The starting design is an 88-residue minibinder against a Dps DNA-binding ferritin-like protein from an uncultured Caudovirales phage.

Target sequence: MKFTVKESQADVVSEFASMLVLGAASAHVSHWNTLGPGSFAAHEAMGTFYTELPELTDSVIEAIVQDEAKIILDGKALFVGETPLALVQYIQSQVKAMRVQPGFPQDSEVQNLVDSIAELCRHTIFKLKRLK

Starting binder: NPAGLLSSSEAFHLQQDFAFLLLLEFVRAAASPGGATEESFARLRRRVDDFLARVASKLTPETLEDFRRFFDSVLEAMREKEEEMRRQ

Folding the sequences together gives this model.
């Protein structure tokens, strides 16, 4: 069987996809948990973040994966941040680290899409720090 | 669309949506006094099993197995996170 993504490029791509999928889920939980009084700014910033991240993830994965390749997600990438800021900063740091690893596609069209994710992280962090 | 199978994109988003629901339940259990318990993890397991049974007719056998492996690994990761938090 096996059309696995076990070539070296596919291993880091699977980690990247898993990190973003679980990061979006964690961000969605964070958005839900910020529905109390005094948390409006974090609620708005995280609402935008968890909504946009999955679409950007789709775009990057589609740019990397051809019709024959398959991404295998793994729950080991699970991260639960104590605060909205800590969660987004974690995702930002993982994007920075993984995009330069051996096996991650360096094609400019892929890296341009990763830039969109990095920009979303950066913008969300700005909102979270300024809207406290 | 033979027999109403989901597209790859639809299946991917379904996987993400359920991951959110499962994680929400875990975080609430972990935040309870005493943290997530064996009963909490038994409920999370039941949620996964019920979900997979409900969606099985919409997925290829291969995609269903991919879902099962993913959610099994998520439950394992949740248990490890709970243990780490208890040691603190």

The binder rests on its first and third helices. Along helix 1, F12, Q15, Q16, F20, L23, L24 and V27 cover a mostly nonpolar stretch of the target that includes V21, A25, V29 and L73, while H13 hydrogen-bonds to the target's D58. From helix 3, F70, S73 and A77 meet the target between L73 and L78, and D66 forms a salt bridge with the target's K70.

Nothing here is measured: the structures are computed, and each effect comes from comparing how the modelled interfaces score. Mutations always refer to the binder.

## Tryptophan at 16

What does Q16W do to the starting design?

Prediction: The score is essentially unchanged. Glutamine lies against the target's V21. Tryptophan keeps that contact, hydrogen-bonds to the V21 backbone and reaches A24, P54 and T57, yet the wider footprint brings no clear gain. Q16 stays.

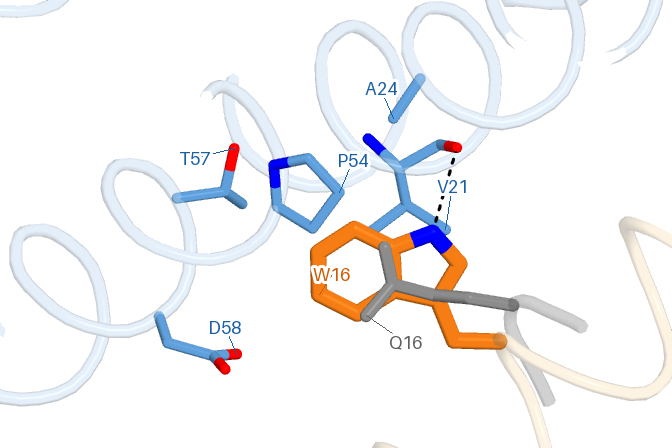
Q16W near the target's V21, A24 and P54, with the old side chain gray, the new one orange and target residues blue. Throughout, dashed lines are the polar contacts of just the one model drawn; a bond that most other predictions lack is treated as absent in the text.

## Tryptophan at 77

Is there room for A77W on helix 3?

Prediction: Affinity is predicted to fall sharply. Alanine sits against the target's L78, but with tryptophan the binder has no reliable placement. The space is probably too tight for a double ring.

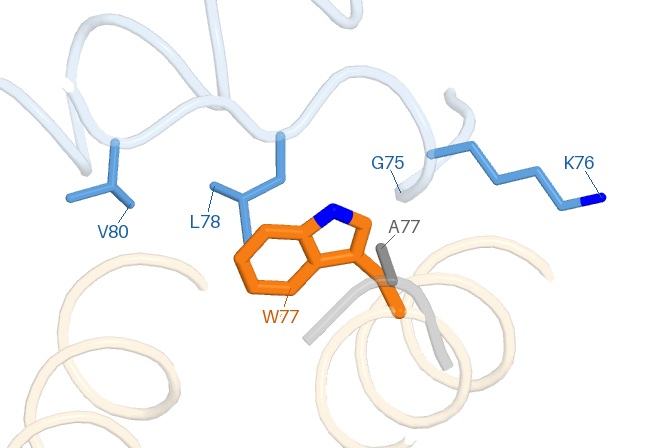
A77W with the target's G75, K76, L78 and V80.

## Isoleucine at 23

How does the isomer swap L23I fare?

Prediction: It makes a better predicted binder. Leucine touches the target's A25, S26, V29 and L78, and isoleucine only V29 and L78. The contacts don't explain the gain, though branching nearer the backbone may fit better. This becomes the best design so far.

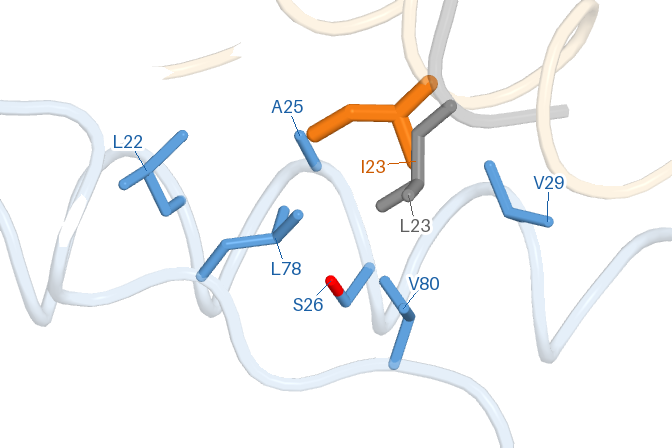
L23I among the target's A25, S26, V29 and L78.

## Lysine at 70

What follows from F70K?

Prediction: The design is far inferior by the score. Phenylalanine nestles against the target's L22, L73, D74 and G75, whereas the lysine version finds no dependable pose. Despite the nearby aspartate, a flexible, charged chain seems a poor substitute for the ring.

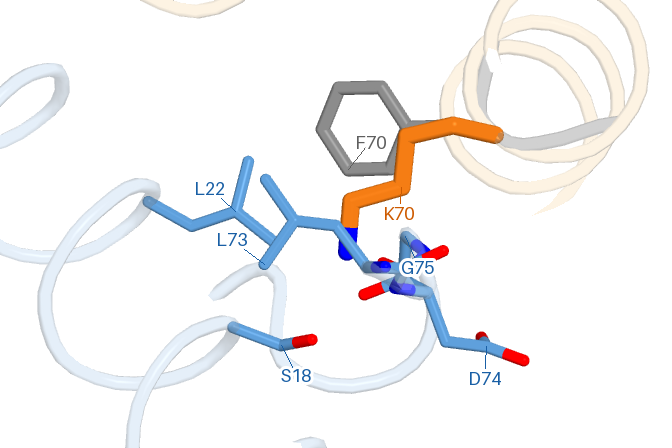
F70K laid onto the earlier design's pose, near the target's L22, L73, D74 and G75.

## Leucine at 13

Can H13L serve beside the target's D58?

Prediction: It is predicted to diminish binding. Histidine lies against D58 and hydrogen-bonds to it, while leucine only grazes the target's P54. A new hydrogen bond from the binder's S9 to the target's E62 apparently fails to compensate.

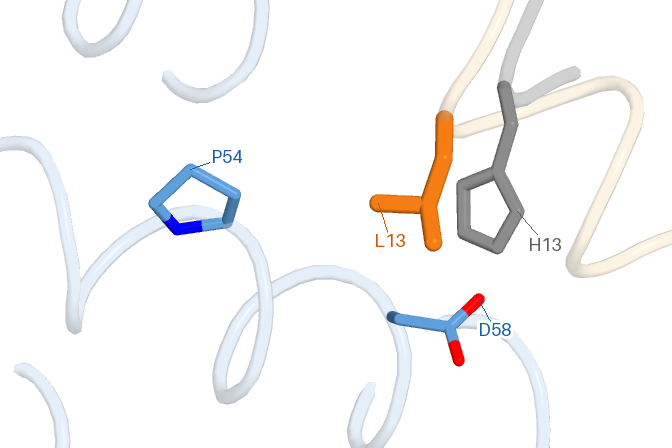
H13L with the target's P54 and D58.

## Positions 20 and 27

What if F20L and V27F move a ring along helix 1?

Prediction: Predicted affinity falls. Position 20 trades the target's V29 for A25 while keeping H28, and position 27 adds V80 to its V29 contact. The binder's I23 also slips from V29 to A25. Either mutation could be responsible, and neither is kept.

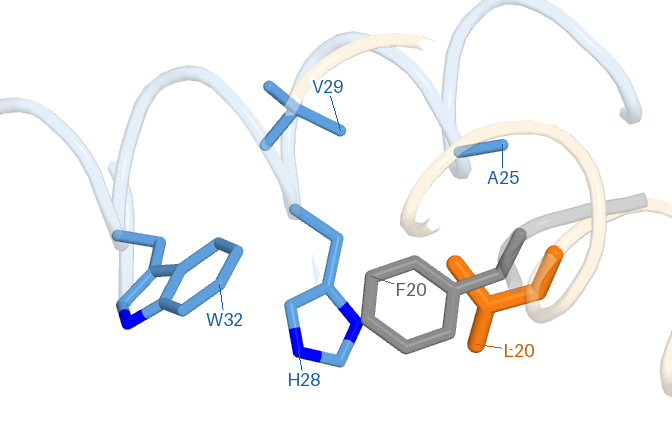
F20L with the target's A25, H28, V29 and W32.

## Positions 13 and 16

How do H13F and Q16M work together?

Prediction: The pair is superior by the score. F13 gives up histidine's hydrogen bond but spreads across the target's P54, E55 and D58, and the binder's S9 now bonds to D58. M16 extends beyond the target's V21 to A24 and P54. Broader nonpolar packing may be the reason, though this design cannot divide the credit. Both mutations join L23I in the best design so far.

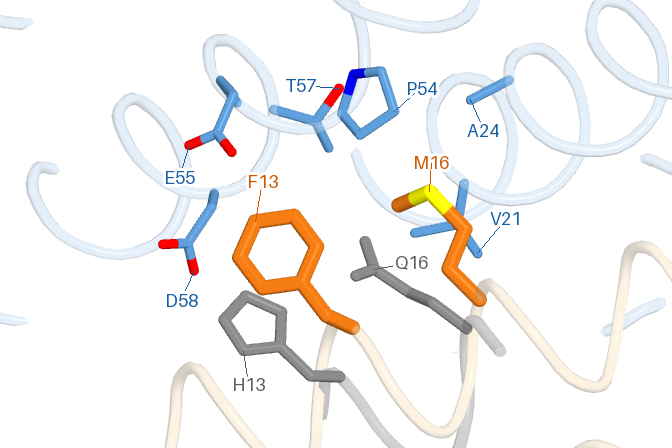
H13F and Q16M with the target's V21, A24, P54, E55 and D58.

## Tyrosine at 26

Does the hydroxyl added by F26Y matter?

Prediction: Predicted binding holds about level. Both rings merely brush the target's V80, so the position looks peripheral. F26 stays.

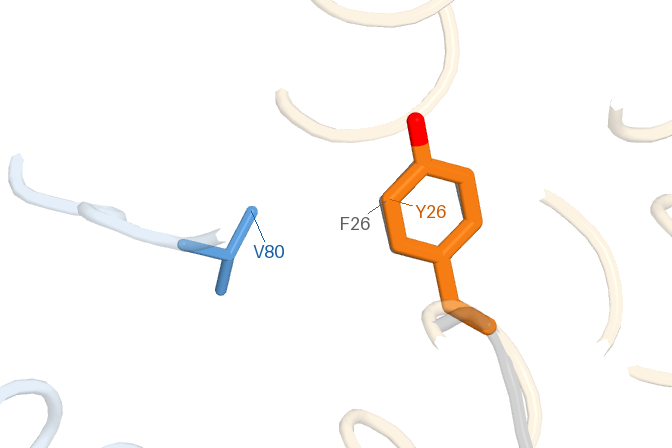
F26Y beside the target's V80.

## Tyrosine at 70

What about the same substitution on helix 3, F70Y?

Prediction: This is a much poorer predicted binder. The model no longer places the binder with confidence. Phenylalanine's site, against the target's L22 and L73 through G75, may have neither room nor a bonding partner for a hydroxyl.

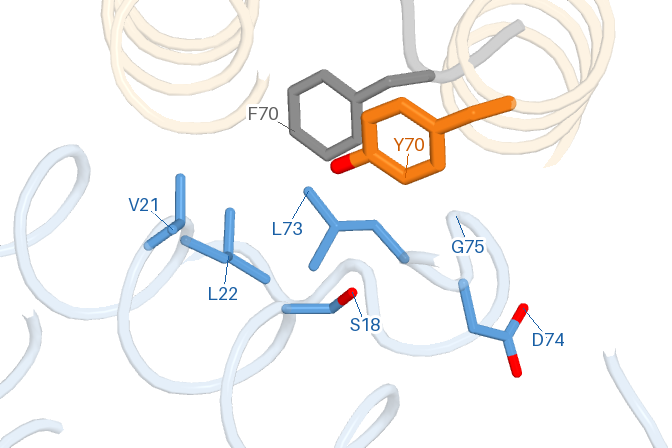
F70Y with the target's V21, L22, L73, D74 and G75.

## Asparagine at 20

What happens with the small, polar side chain of F20N?

Prediction: Predicted affinity drops steeply. Phenylalanine spans the target's A25, H28 and V29. Asparagine touches only A25, hydrogen-bonding to its backbone. That bond seems a poor exchange for the ring's coverage.

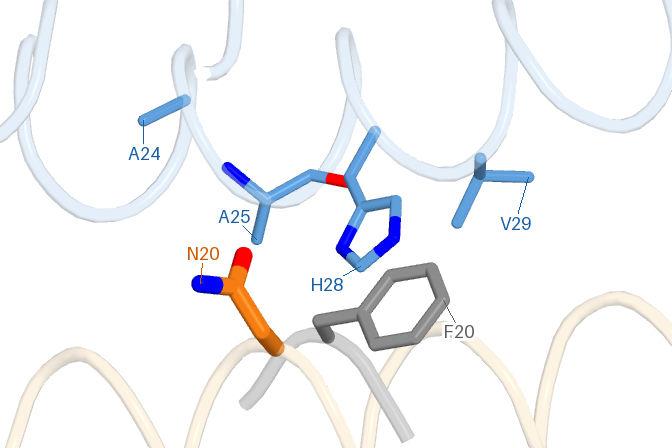
F20N with the target's A24, A25, H28 and V29.

## Phenylalanine at 24

How does L24F suit the target's V29 and W32?

Prediction: The design is inferior by the score. Leucine and phenylalanine both touch those same residues, so the contacts leave the loss unexplained. L24 stays.

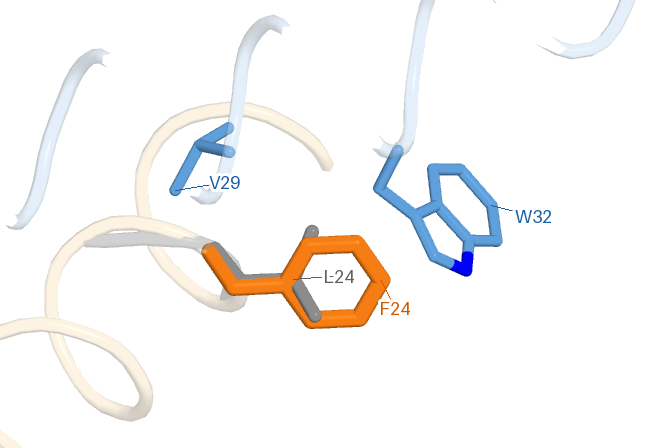
L24F beside the target's V29 and W32.

## Methionine at 15

What comes of replacing an amide through Q15M?

Prediction: The mutation is predicted to boost binding. Glutamine only skims the target's L73, while methionine settles against both L73 and V21. A flexible nonpolar chain plausibly suits these greasy neighbors, although other contacts along helix 1 shift too. Q15M is added to the best design so far.

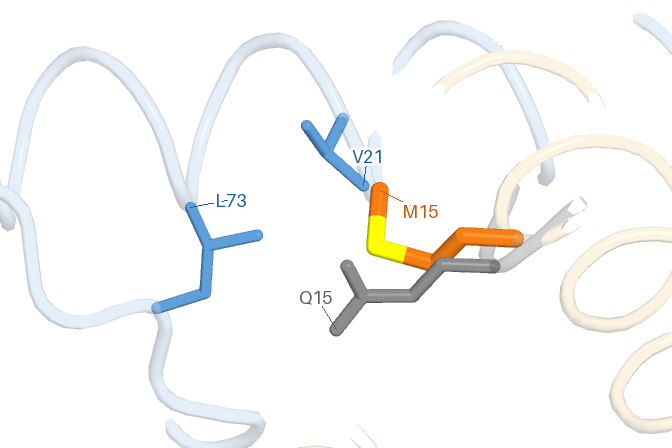
Q15M with the target's V21 and L73.

## Tryptophan at 19

Can A19W fit in the middle of helix 1?

Prediction: The result is a far poorer predicted binder. Alanine makes only glancing contact with the target's A25, and tryptophan leaves the pose uncertain. The helices probably pass too closely here for such bulk.

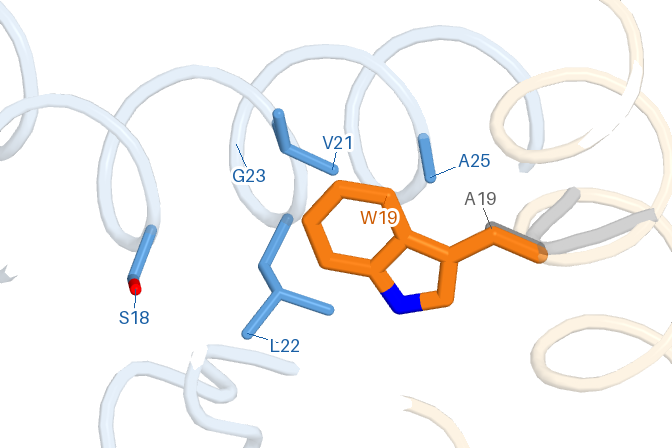
A19W laid onto the earlier design's pose, near the target's V21, L22, G23 and A25.

## Glutamine at 16

What does the reversion M16Q show?

Prediction: Predicted affinity falls. Methionine now lies against the target's V21, A24 and A25. Glutamine touches V21 and P54 and bonds to the V21 backbone, but loses both alanines. This suggests methionine contributes in its own right, so it stays.

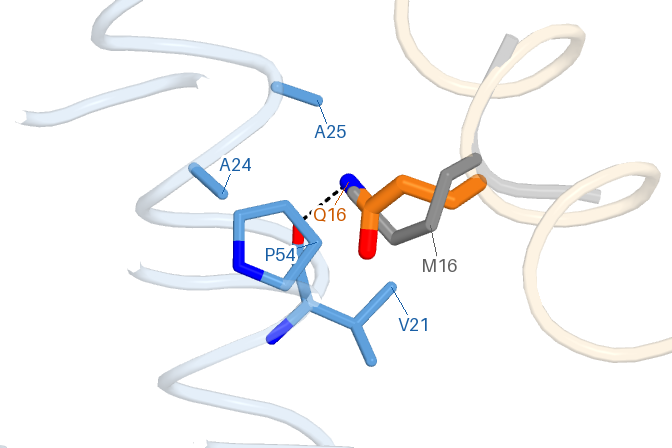
M16Q with the target's V21, A24, A25 and P54.

## Positions 13 and 70

How does the binder respond to F13N with F70V?

Prediction: The pair is predicted to diminish binding greatly. N13 has no lasting contact where phenylalanine covered the target's P54, E55 and D58. V70 keeps the target's L73 but loses V21, L22 and D74. The binder's S9 also loses its bond to D58. With both rings removed at once, the blame cannot be divided.

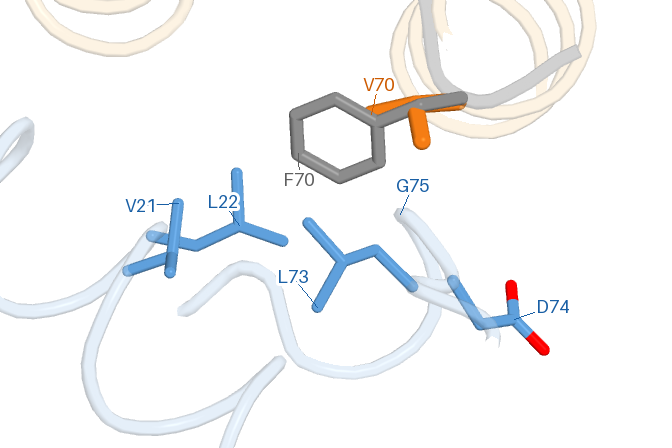
F70V with the target's V21, L22, L73 and D74.

## Arginine at 12

What does F12R do near the target's acidic residues?

Prediction: The score barely moves. Phenylalanine contacts the target's V21, P54, T57 and D58. Arginine instead leans on I61 and forms salt bridges with D58 and E62. Charge pairing may roughly offset the lost packing, and F12 is retained.

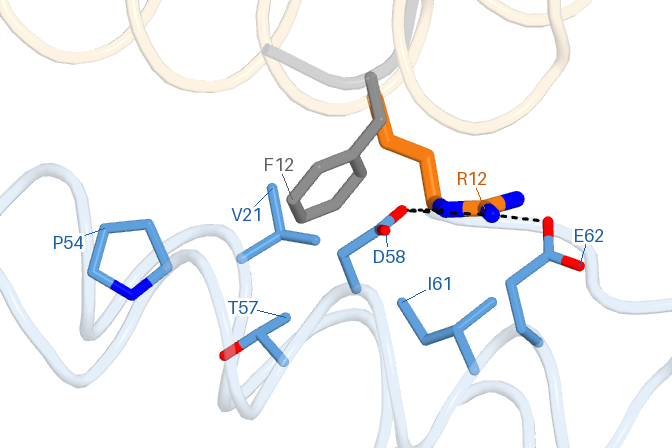
F12R with the target's V21, P54, D58, I61 and E62.

## Serine at 60

Does T60S, in a binder loop, have an effect?

Prediction: Predicted affinity stays about the same. Neither side chain makes sustained contact with the target, and T60 remains.

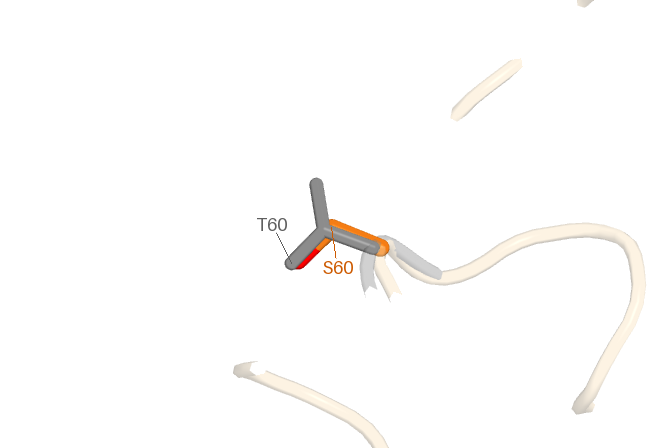
T60S, with no target residue close enough to be drawn.

## What this target wants

The best design overall carries H13F, Q15M, Q16M and L23I. It is far superior to the start by the score, and its interface is modelled with confidence.

Final binder: NPAGLLSSSEAFFLMMDFAFLLILEFVRAAASPGGATEESFARLRRRVDDFLARVASKLTPETLEDFRRFFDSVLEAMREKEEEMRRQ

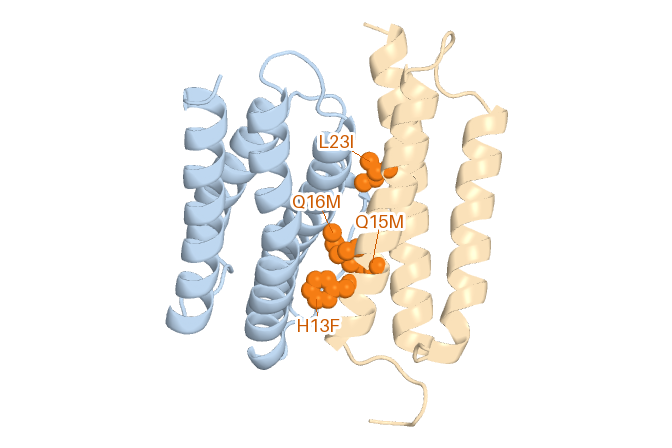
The final complex, with the target pale blue, the binder pale orange and the side chains that differ from the start as orange spheres.

The predictions favor a largely nonpolar face on helix 1. That means methionines at 15 and 16 around the target's V21, isoleucine at 23 against V29 and L78, and leucine at 24 against V29 and W32. They favor phenylalanine at 20, over the target's H28 and V29, and at 70 on helix 3, against L22 and L73. Phenylalanine at 13, tested alongside M16, covers the target's P54, E55 and D58.

Position 12 accepts either a ring or an arginine, and 26 and 60 tolerate conservative swaps. The predictions argue against tryptophan in place of the alanines at 19 and 77, leucine at 13, asparagine at 20, phenylalanine at 24, and lysine or even tyrosine at 70. Throughout, a well-fitted side chain appears to count for more than extra size or an added hydrogen bond.